Student: The target is the Fe-S cluster assembly protein HesB from Actinomycetes: MLTLTDNASTVVKTITGQTETPVEGGLRISGTDLDAQNFAVAVAPAPETTDAVVEQDGARVFLDVAASVALGDKVLDAQVDESGTVSFGLAAQG

The starting nanobody, numbered sequentially, is: QVQLQESGGGLVQAGGSLRLSCAASGTTSGINQTGWYRQAPGKEREFVATISRGGSTYYADSVKGRFTISRDNAKNTVYLQMNSLKPEDTAVYYCAVLTSGPPIEIYWGQGTQVTVSS

Predicted complex (target, then binder):
């Protein structure tokens, strides 16, 4: 199952409005090719019917089927630079 | 890299309207979603609205029916039309873009002040 670092959880909560509204929203990650080497992300008001839902520390992440398979053994991390730019990265769990 | 420039903020009386613009430059082909956020003094940054590359929109409940997000692809510019403004809409408004990855990135603008007086 995909896991998030503390940094990633904080970023996800910020960009999805996980303060009071929307409660159902989250960050949707979808695969864009067969090897799932490219991903699209978007803030979404709800998961799609077949999405896997990962909830950790109040952060909600929705994974389409391709992303669920590709990211199931990964850790999502986020780095924020001095300008405020966020970069997400993926690492193996172990 | 993506650079974002907000404009259109200002002082307006309650019930009035403003239109914010967020112009994107740099490597814009990877932008998957653009959104507006706002932050009032002493509060956390709050989600306002987003528009996807495909044109789908999503709004916070607090602005639904009053704010409209739209996009002009030829100008790489996203707009936020704000109608029926209330004093509680007073905040610094930031645009942000989410890029497809790897790397998946979020870029923020510098913000534009909106002040709604009663």
């Amino acid at each position: 199952m995909l896991t998030l670092t503390d940094n990633a959880s904080t970023v996800v909560k910020t960009i999805t409005g996980q303060t009071e509204t929307p409660v159902e929203g989250g960050l949707r990650i979808s695969g864009t090719d067969l090897d799932a080497q490219n991903f699209a992300v978007a803030v979404a008001p709800a998961p799609e019917t077949t999405d896997a839902v990962v909830e950790q520390d109040g952060a909600r992440v929705f994974l389409d089927v391709a992303a669920s398979v590709a990211l199931g053994d990964k850790v999502l991390d986020a780095q924020v630079d001095e300008s405020g730019t966020v970069s997400f990265g993926l690492a193996a769990q172990g | 890299q993506v650079q974002l420039q907000e404009s259109g903020g200002g002082l307006v009386q309650a019930g009035g309207s403003l239109r914010l613009s967020c112009a994107a430059s740099g490597t814009t082909s990877g932008i998957n979603q653009t959104g507006w956020y706002r932050q009032a003094p002493g509060k956390e940054r709050e989600f306002v609205a987003t528009i996807s590359r495909g044109g789908s929109t999503y709004y916070a409940d607090s602005v639904k029916g009053r704010f409209t997000i739209s996009r002009d692809n030829a100008k790489n510019t996203v707009y936020l039309q704000m109608n029926s403004l209330k004093p509680e809409d007073t905040a610094v408004y930031y645009c942000a873009v989410l890029t497809s990855g790897p790397p998946i990135e979020i870029y923020w603008g510098q913000g534009t002040q909106v002040t709604v007086s009663s």

Tutor: All structures and outcomes here are unverified predictions from a model.

Student: True or false: P103R would boost the binder's affinity for the target.

Tutor: False; predicted affinity stays about level. Neither proline nor arginine makes steady target contact at this CDR3 position, though neighbouring Pro102 stops resting against the target's Asn38. The parent sequence stays.

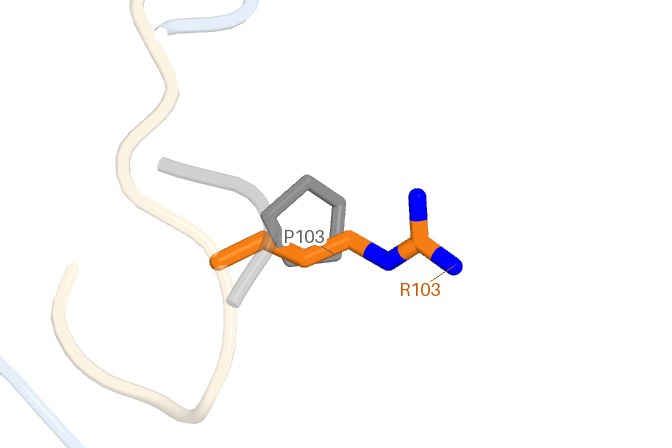
P103R, with no target residue close enough to draw; close-ups show old side chains in gray, new ones in orange and target residues in blue. Dashes in these pictures mark polar contacts in a single prediction; the discussion ignores those that don't recur across predictions.

Student: Would you expect T50A to help this binder engage the target?

Tutor: Yes, it should help. Thr50 in CDR2 only grazes the target's Val43, and alanine makes no steady contact, so the contacts don't explain the gain. T50A joins the parent sequence.

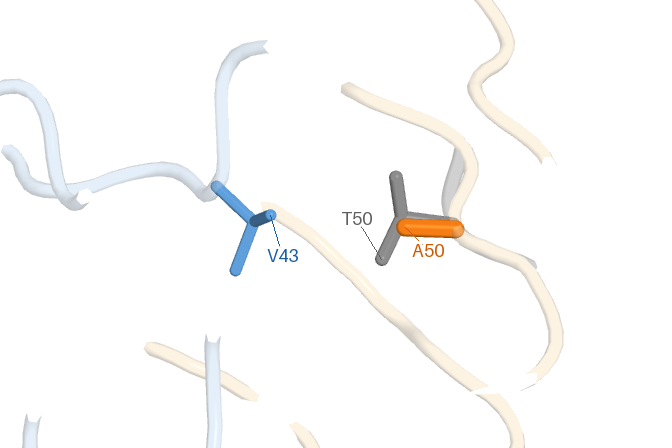
T50A beside the target's Val43.

Student: Does I104K raise, lower, or preserve binding?

Tutor: It lowers predicted binding sharply, leaving no reliable pose. Ile104 in CDR3 lies against the target's Phe39, Val41 and Phe88, and hydrogen-bonds with Phe88 backbone to backbone. That greasy patch probably cannot accommodate a charge.

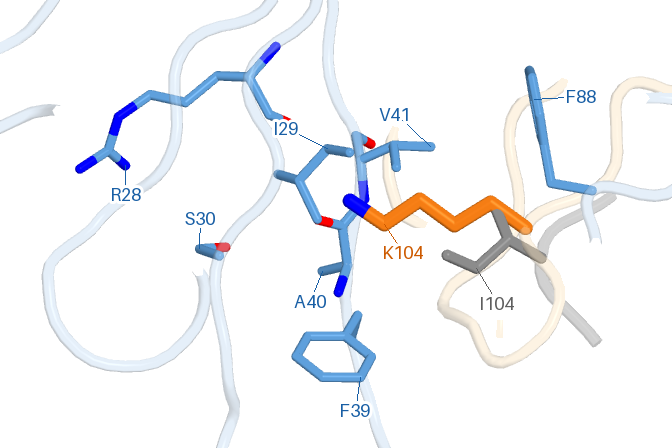
I104K overlaid on the parent's pose, near the target's Phe39, Val41 and Phe88.

Student: Does Q33N/L98R/Y107K weaken the interaction?

Tutor: Yes, greatly in the model, which finds no convincing pose. Gln33 in CDR1 had hydrogen-bonded to the target's Val43 backbone, while CDR3's Leu98 covered Val41 and Ala42, and Tyr107 touched Thr85. Shorter reach or added charge could be responsible, but the edits can't be separated.

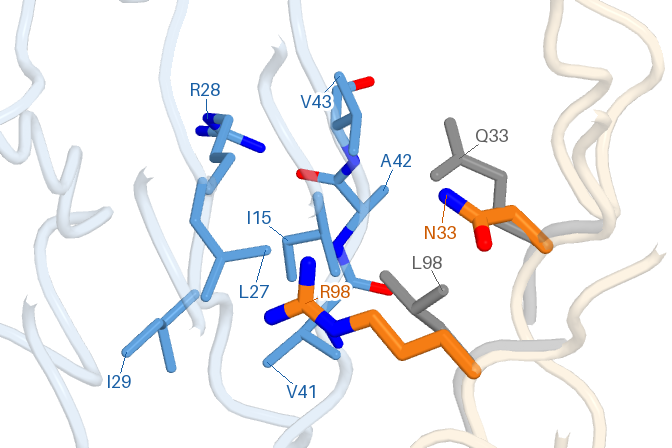
L98R and Q33N overlaid on the parent's pose, near the target's Val41, Ala42 and Val43.

Student: I'm tempted to drop L98V. Would that mean missing a better binder?

Tutor: No, drop it; predicted binding declines steeply, with no dependable pose. Valine is hydrophobic too, but shorter, and may not reach the target's Val41 and Ala42 as leucine does.

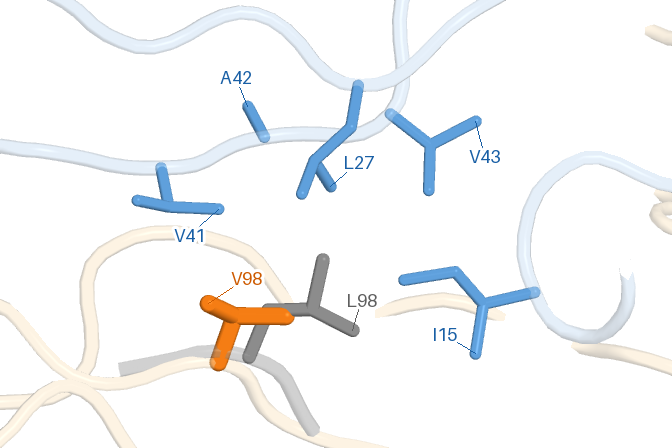
L98V near the target's Val41 and Ala42.

Student: True or false: L98F would boost affinity.

Tutor: False; predicted affinity goes down. Phenylalanine keeps the target's Val41 and reaches Ile15 and Val43, but loses Ala42. With valine also worse, the site seems to prefer leucine's size and shape.

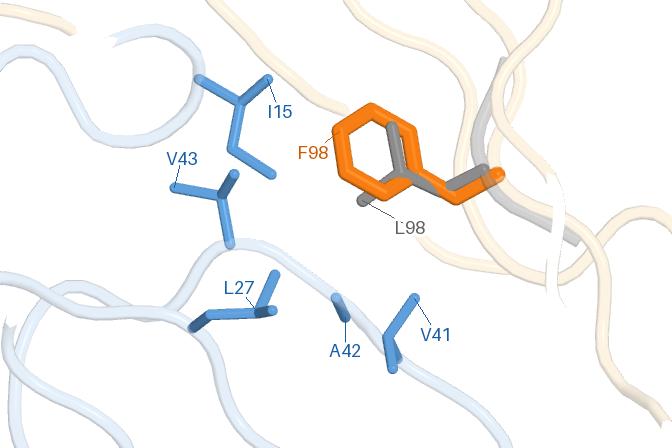
L98F among the target's Ile15, Val41, Ala42 and Val43.

Student: Would you expect L98Y/S100I/I106E to help?

Tutor: No, it should badly hinder engagement, and no credible pose emerges. Besides replacing Leu98, it enlarges Ser100, which touched the target's Ala40, and puts a charge where Ile106 nestled against Ile15, Val86 and Phe88. Any of these could hurt.

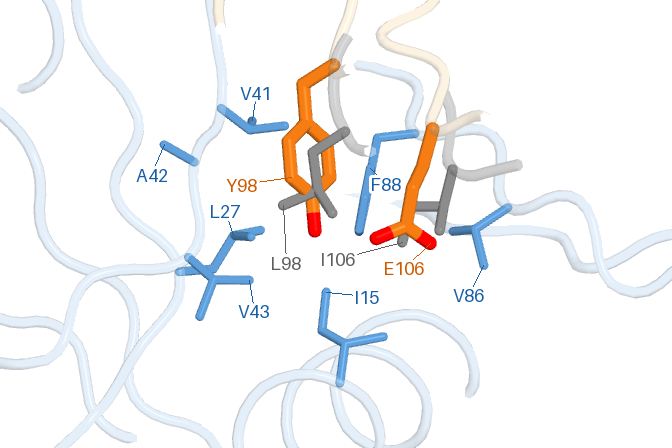
I106E and L98Y near the target's Ile15, Val41, Val86 and Phe88.

Student: Does Y58H/I106R/Y107L raise, lower, or preserve binding?

Tutor: It lowers predicted binding greatly, with no trustworthy pose. Tyr58 in CDR2 had covered the target's Val43, Ala44 and Pro45, and Tyr107 had touched Thr85. Charge in Ile106's hydrophobic site is again a suspect, though not an isolated one.

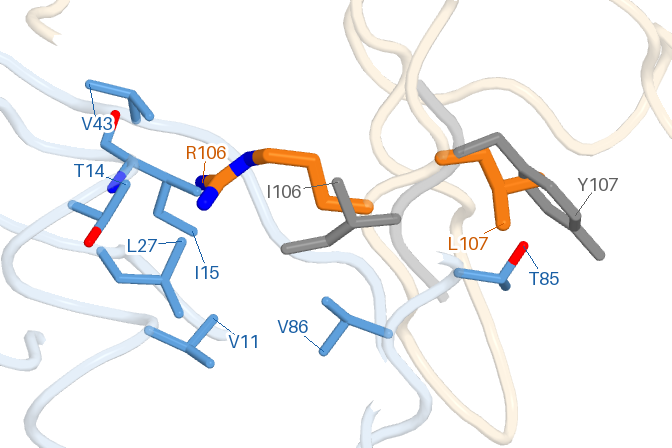
I106R and Y107L overlaid on the parent's pose, near the target's Ile15, Thr85 and Val86.

Student: Does G101N weaken the interaction?

Tutor: Yes, the model says it does. Asparagine keeps this CDR3 glycine's backbone hydrogen bond with the target's Phe39, adds another and touches Asn38, while the binder's Asn32 loses Ala40. Despite the added contacts, the loop may need glycine's flexibility.

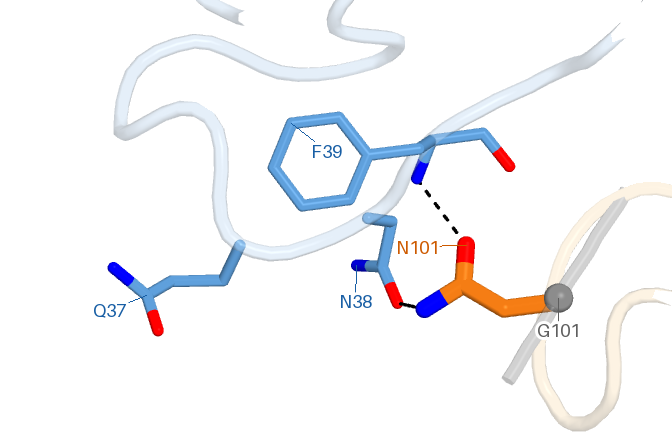
G101N beside the target's Asn38 and Phe39.

Student: I'm tempted to skip P103R on the parent that now carries T50A. Would I miss a better binder?

Tutor: Yes, keep it; here it is predicted to bind better. Arg103 still makes no steady contact, and Pro102 again loses the target's Asn38, but the binder's Thr99 gains a backbone hydrogen bond with Val41. Removing proline may let the loop settle differently. P103R joins the parent sequence.

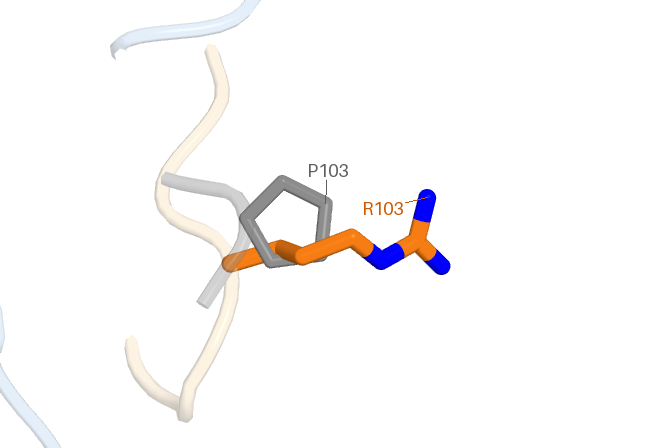
P103R, with no target residue near enough to draw.

Student: True or false: Q33M would boost affinity.

Tutor: False; predicted affinity drops sharply. Methionine still touches the target's Ala42 and Val43, but lacks the amide that bonded to Val43's backbone. The binder's Thr99 also loses its bond with Val41, and Tyr58 its contact with Val43, although Glu105 gains a bond to Ser87. The amide probably anchors this region.

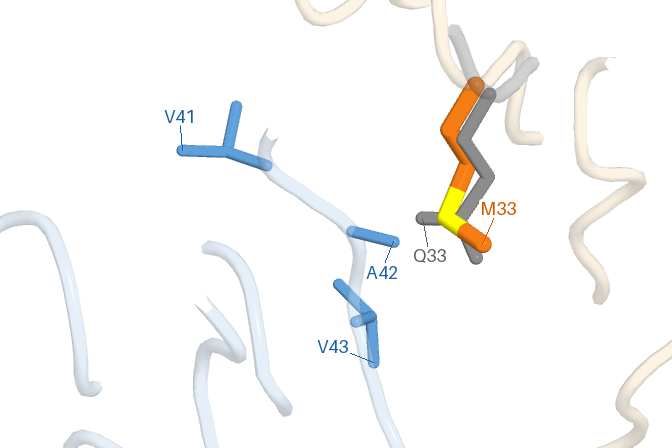
Q33M beside the target's Ala42 and Val43.

Student: Would you expect P102R/I104P/E105K to help?

Tutor: Yes, it should help. Where Pro102 only brushed the target, arginine hydrogen-bonds to Gln37 and, through its backbone, to Asn38. Pro104 keeps isoleucine's hydrophobic contacts and its backbone bond with Phe88. Lys105 hydrogen-bonds to Ser87, which glutamate only touched in the parent. In the framework, Glu46 gains bonds to the target's Thr19, and Phe47 to Gly17. Credit can't be divided, and all three edits join the parent sequence.

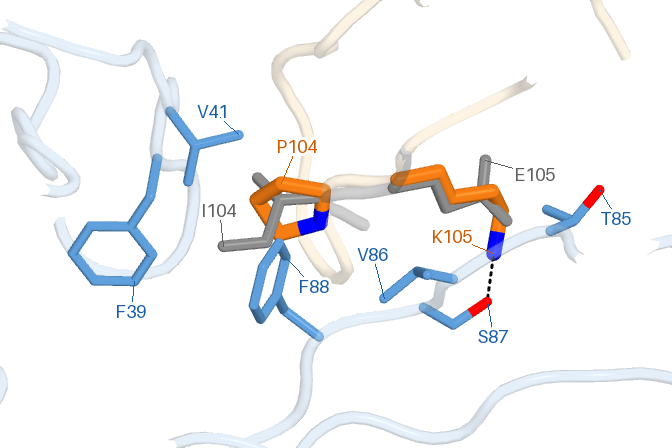
I104P and E105K near the target's Phe39, Val41, Ser87 and Phe88.

Student: Does Y58K/K105L/I106G raise, lower, or preserve binding?

Tutor: It lowers predicted binding severely, and no reliable pose remains. It removes the Tyr58 side chain, which by now also hydrogen-bonds to the target's Gln18, along with Lys105's bond to Ser87 and Ile106's hydrophobic bulk. The losses may add up.

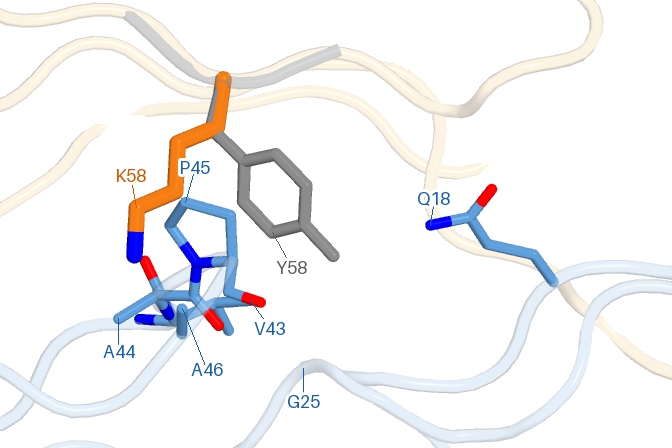
Y58K overlaid on the parent's pose, near the target's Gln18, Val43, Ala44 and Pro45.

Student: Does T99N weaken the interaction?

Tutor: Yes, it is predicted to. Thr99's backbone bond with the target's Val41 dwindles to a glancing contact, while the binder's Phe47 loses Val43 and Arg102 no longer lies against Gln37. Branched threonine may hold the backbone in a better shape for pairing.

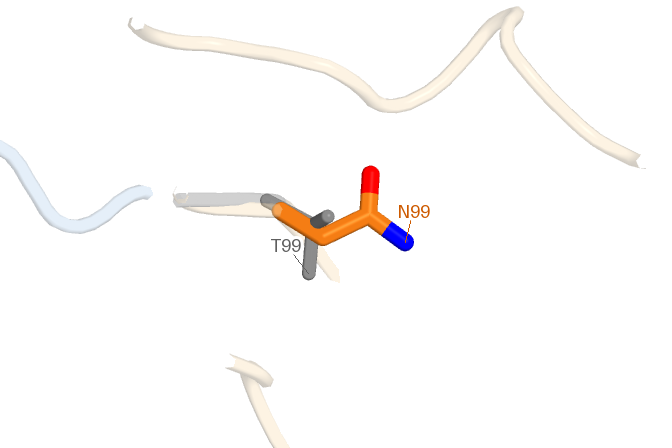
T99N, with no target residue close enough to draw.

Student: I'm tempted to drop Q33P/L98F/R102P. Would I miss a better binder?

Tutor: No, drop it; predicted binding falls far, and the pose shifts. Pro33 loses the bond to the target's Val43, Phe98 trades Ala42 for Val43, and Pro102 gives up the bonds to Gln37 and Asn38. The binder's Asn32 also loses Ala40 and Val41. L98F already hurt alone, but its share here is unknown.

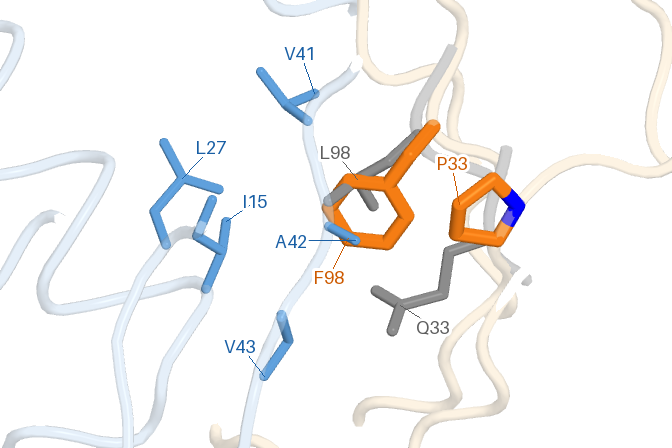
L98F and Q33P near the target's Val41, Ala42 and Val43.

Student: True or false: N32Y/R102P/P104A would boost affinity.

Tutor: False; predicted affinity plunges. Tyr32 in CDR1 lacks asparagine's bond to the target's Val41 backbone, Pro102 only skims Gln37 and Asn38, and small Ala104 no longer packs against Phe39 or Phe88. Bonds to Gly17, Gln18 and Thr19 vanish too. No single edit can be blamed.

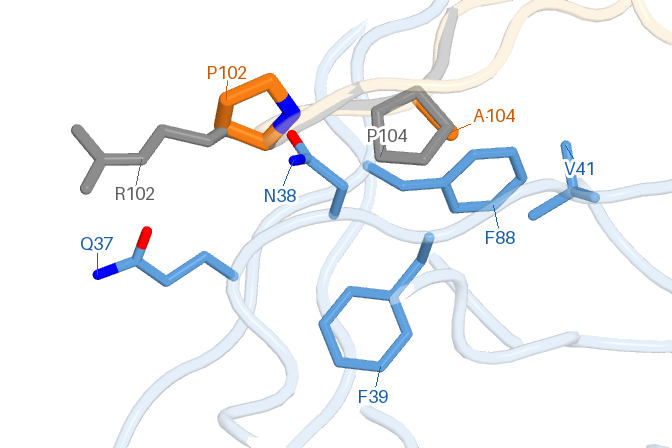
P104A and R102P near the target's Gln37, Asn38, Phe39, Val41 and Phe88.

Student: Would you expect Q33P/R102G/K105L to help?

Tutor: No, it should strongly hinder engagement, and no convincing pose appears. The replaced side chains hydrogen-bonded to the target's Val43, Gln37 and Ser87, respectively. None of the new ones can, which plausibly explains the combined loss.

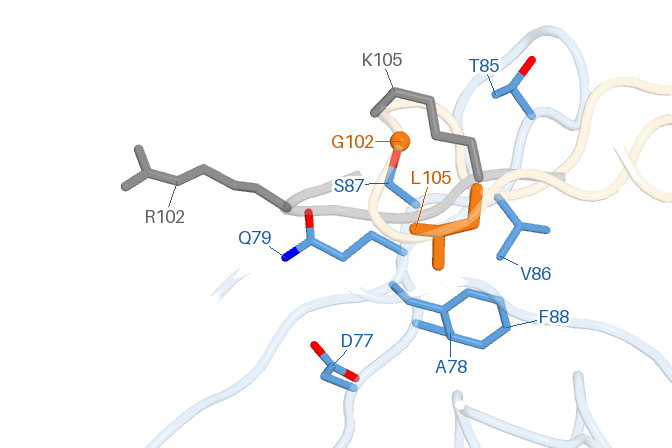
K105L and R102G overlaid on the parent's pose, with the target's Thr85, Ser87 and Phe88.

Student: Does G101Y raise, lower, or preserve binding?

Tutor: It lowers predicted binding. The backbone bond with the target's Phe39 survives, but the ring adds no contact, and the framework bonds to Gly17 and Thr19 disappear. As with asparagine, a side chain here may disturb how the loop sits.

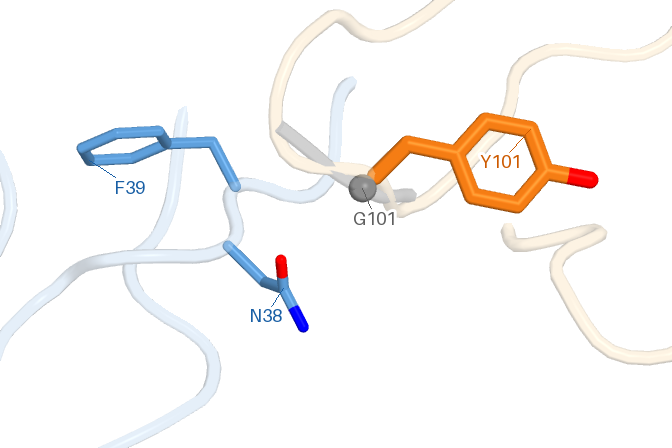
G101Y beside the target's Asn38 and Phe39.

Student: Which design is best overall?

Tutor: The one carrying T50A/P102R/P103R/I104P/E105K, predicted to bind far better than the start, with a confidently modelled interface: QVQLQESGGGLVQAGGSLRLSCAASGTTSGINQTGWYRQAPGKEREFVAAISRGGSTYYADSVKGRFTISRDNAKNTVYLQMNSLKPEDTAVYYCAVLTSGRRPKIYWGQGTQVTVSS

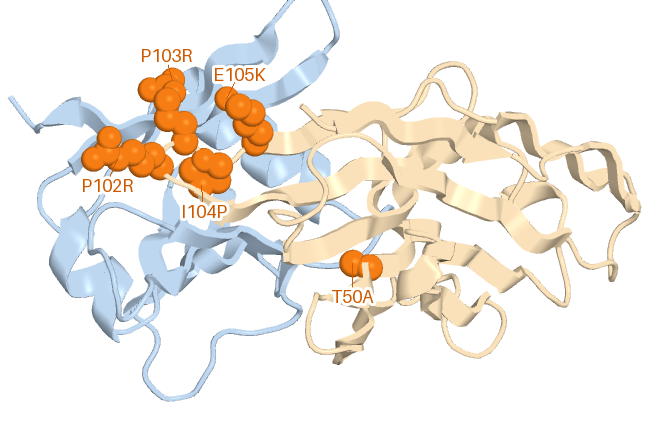
The final complex, with the target pale blue, the binder pale orange and side chains that differ from the start as orange spheres.

Student: So what does this target want from a binder?

Tutor: The predictions favor a CDR3 that pairs backbone to backbone with the target's strands at Phe39, Val41, Val86 and Phe88, with threonine at binder position 99 and glycine at 101. They favor well-fitted hydrophobic side chains: Leu98 against Val41 and Ala42, proline or isoleucine at 104 against Phe39, Val41 and Phe88, and probably Ile106 against Ile15 and Val86.

Around that core, they favor the binder's Gln33 bonding to the target's Val43 backbone. Asn32, Tyr58, Arg102 and Lys105 add hydrogen bonds, though, like Ile106, they were only changed in groups. Ala50 and Arg103 appear to help indirectly, the latter only once Ala50 is present. Avoid charge in the hydrophobic sites, resizing Leu98, adding a side chain at 101, and trading Gln33's amide for hydrophobic contact alone.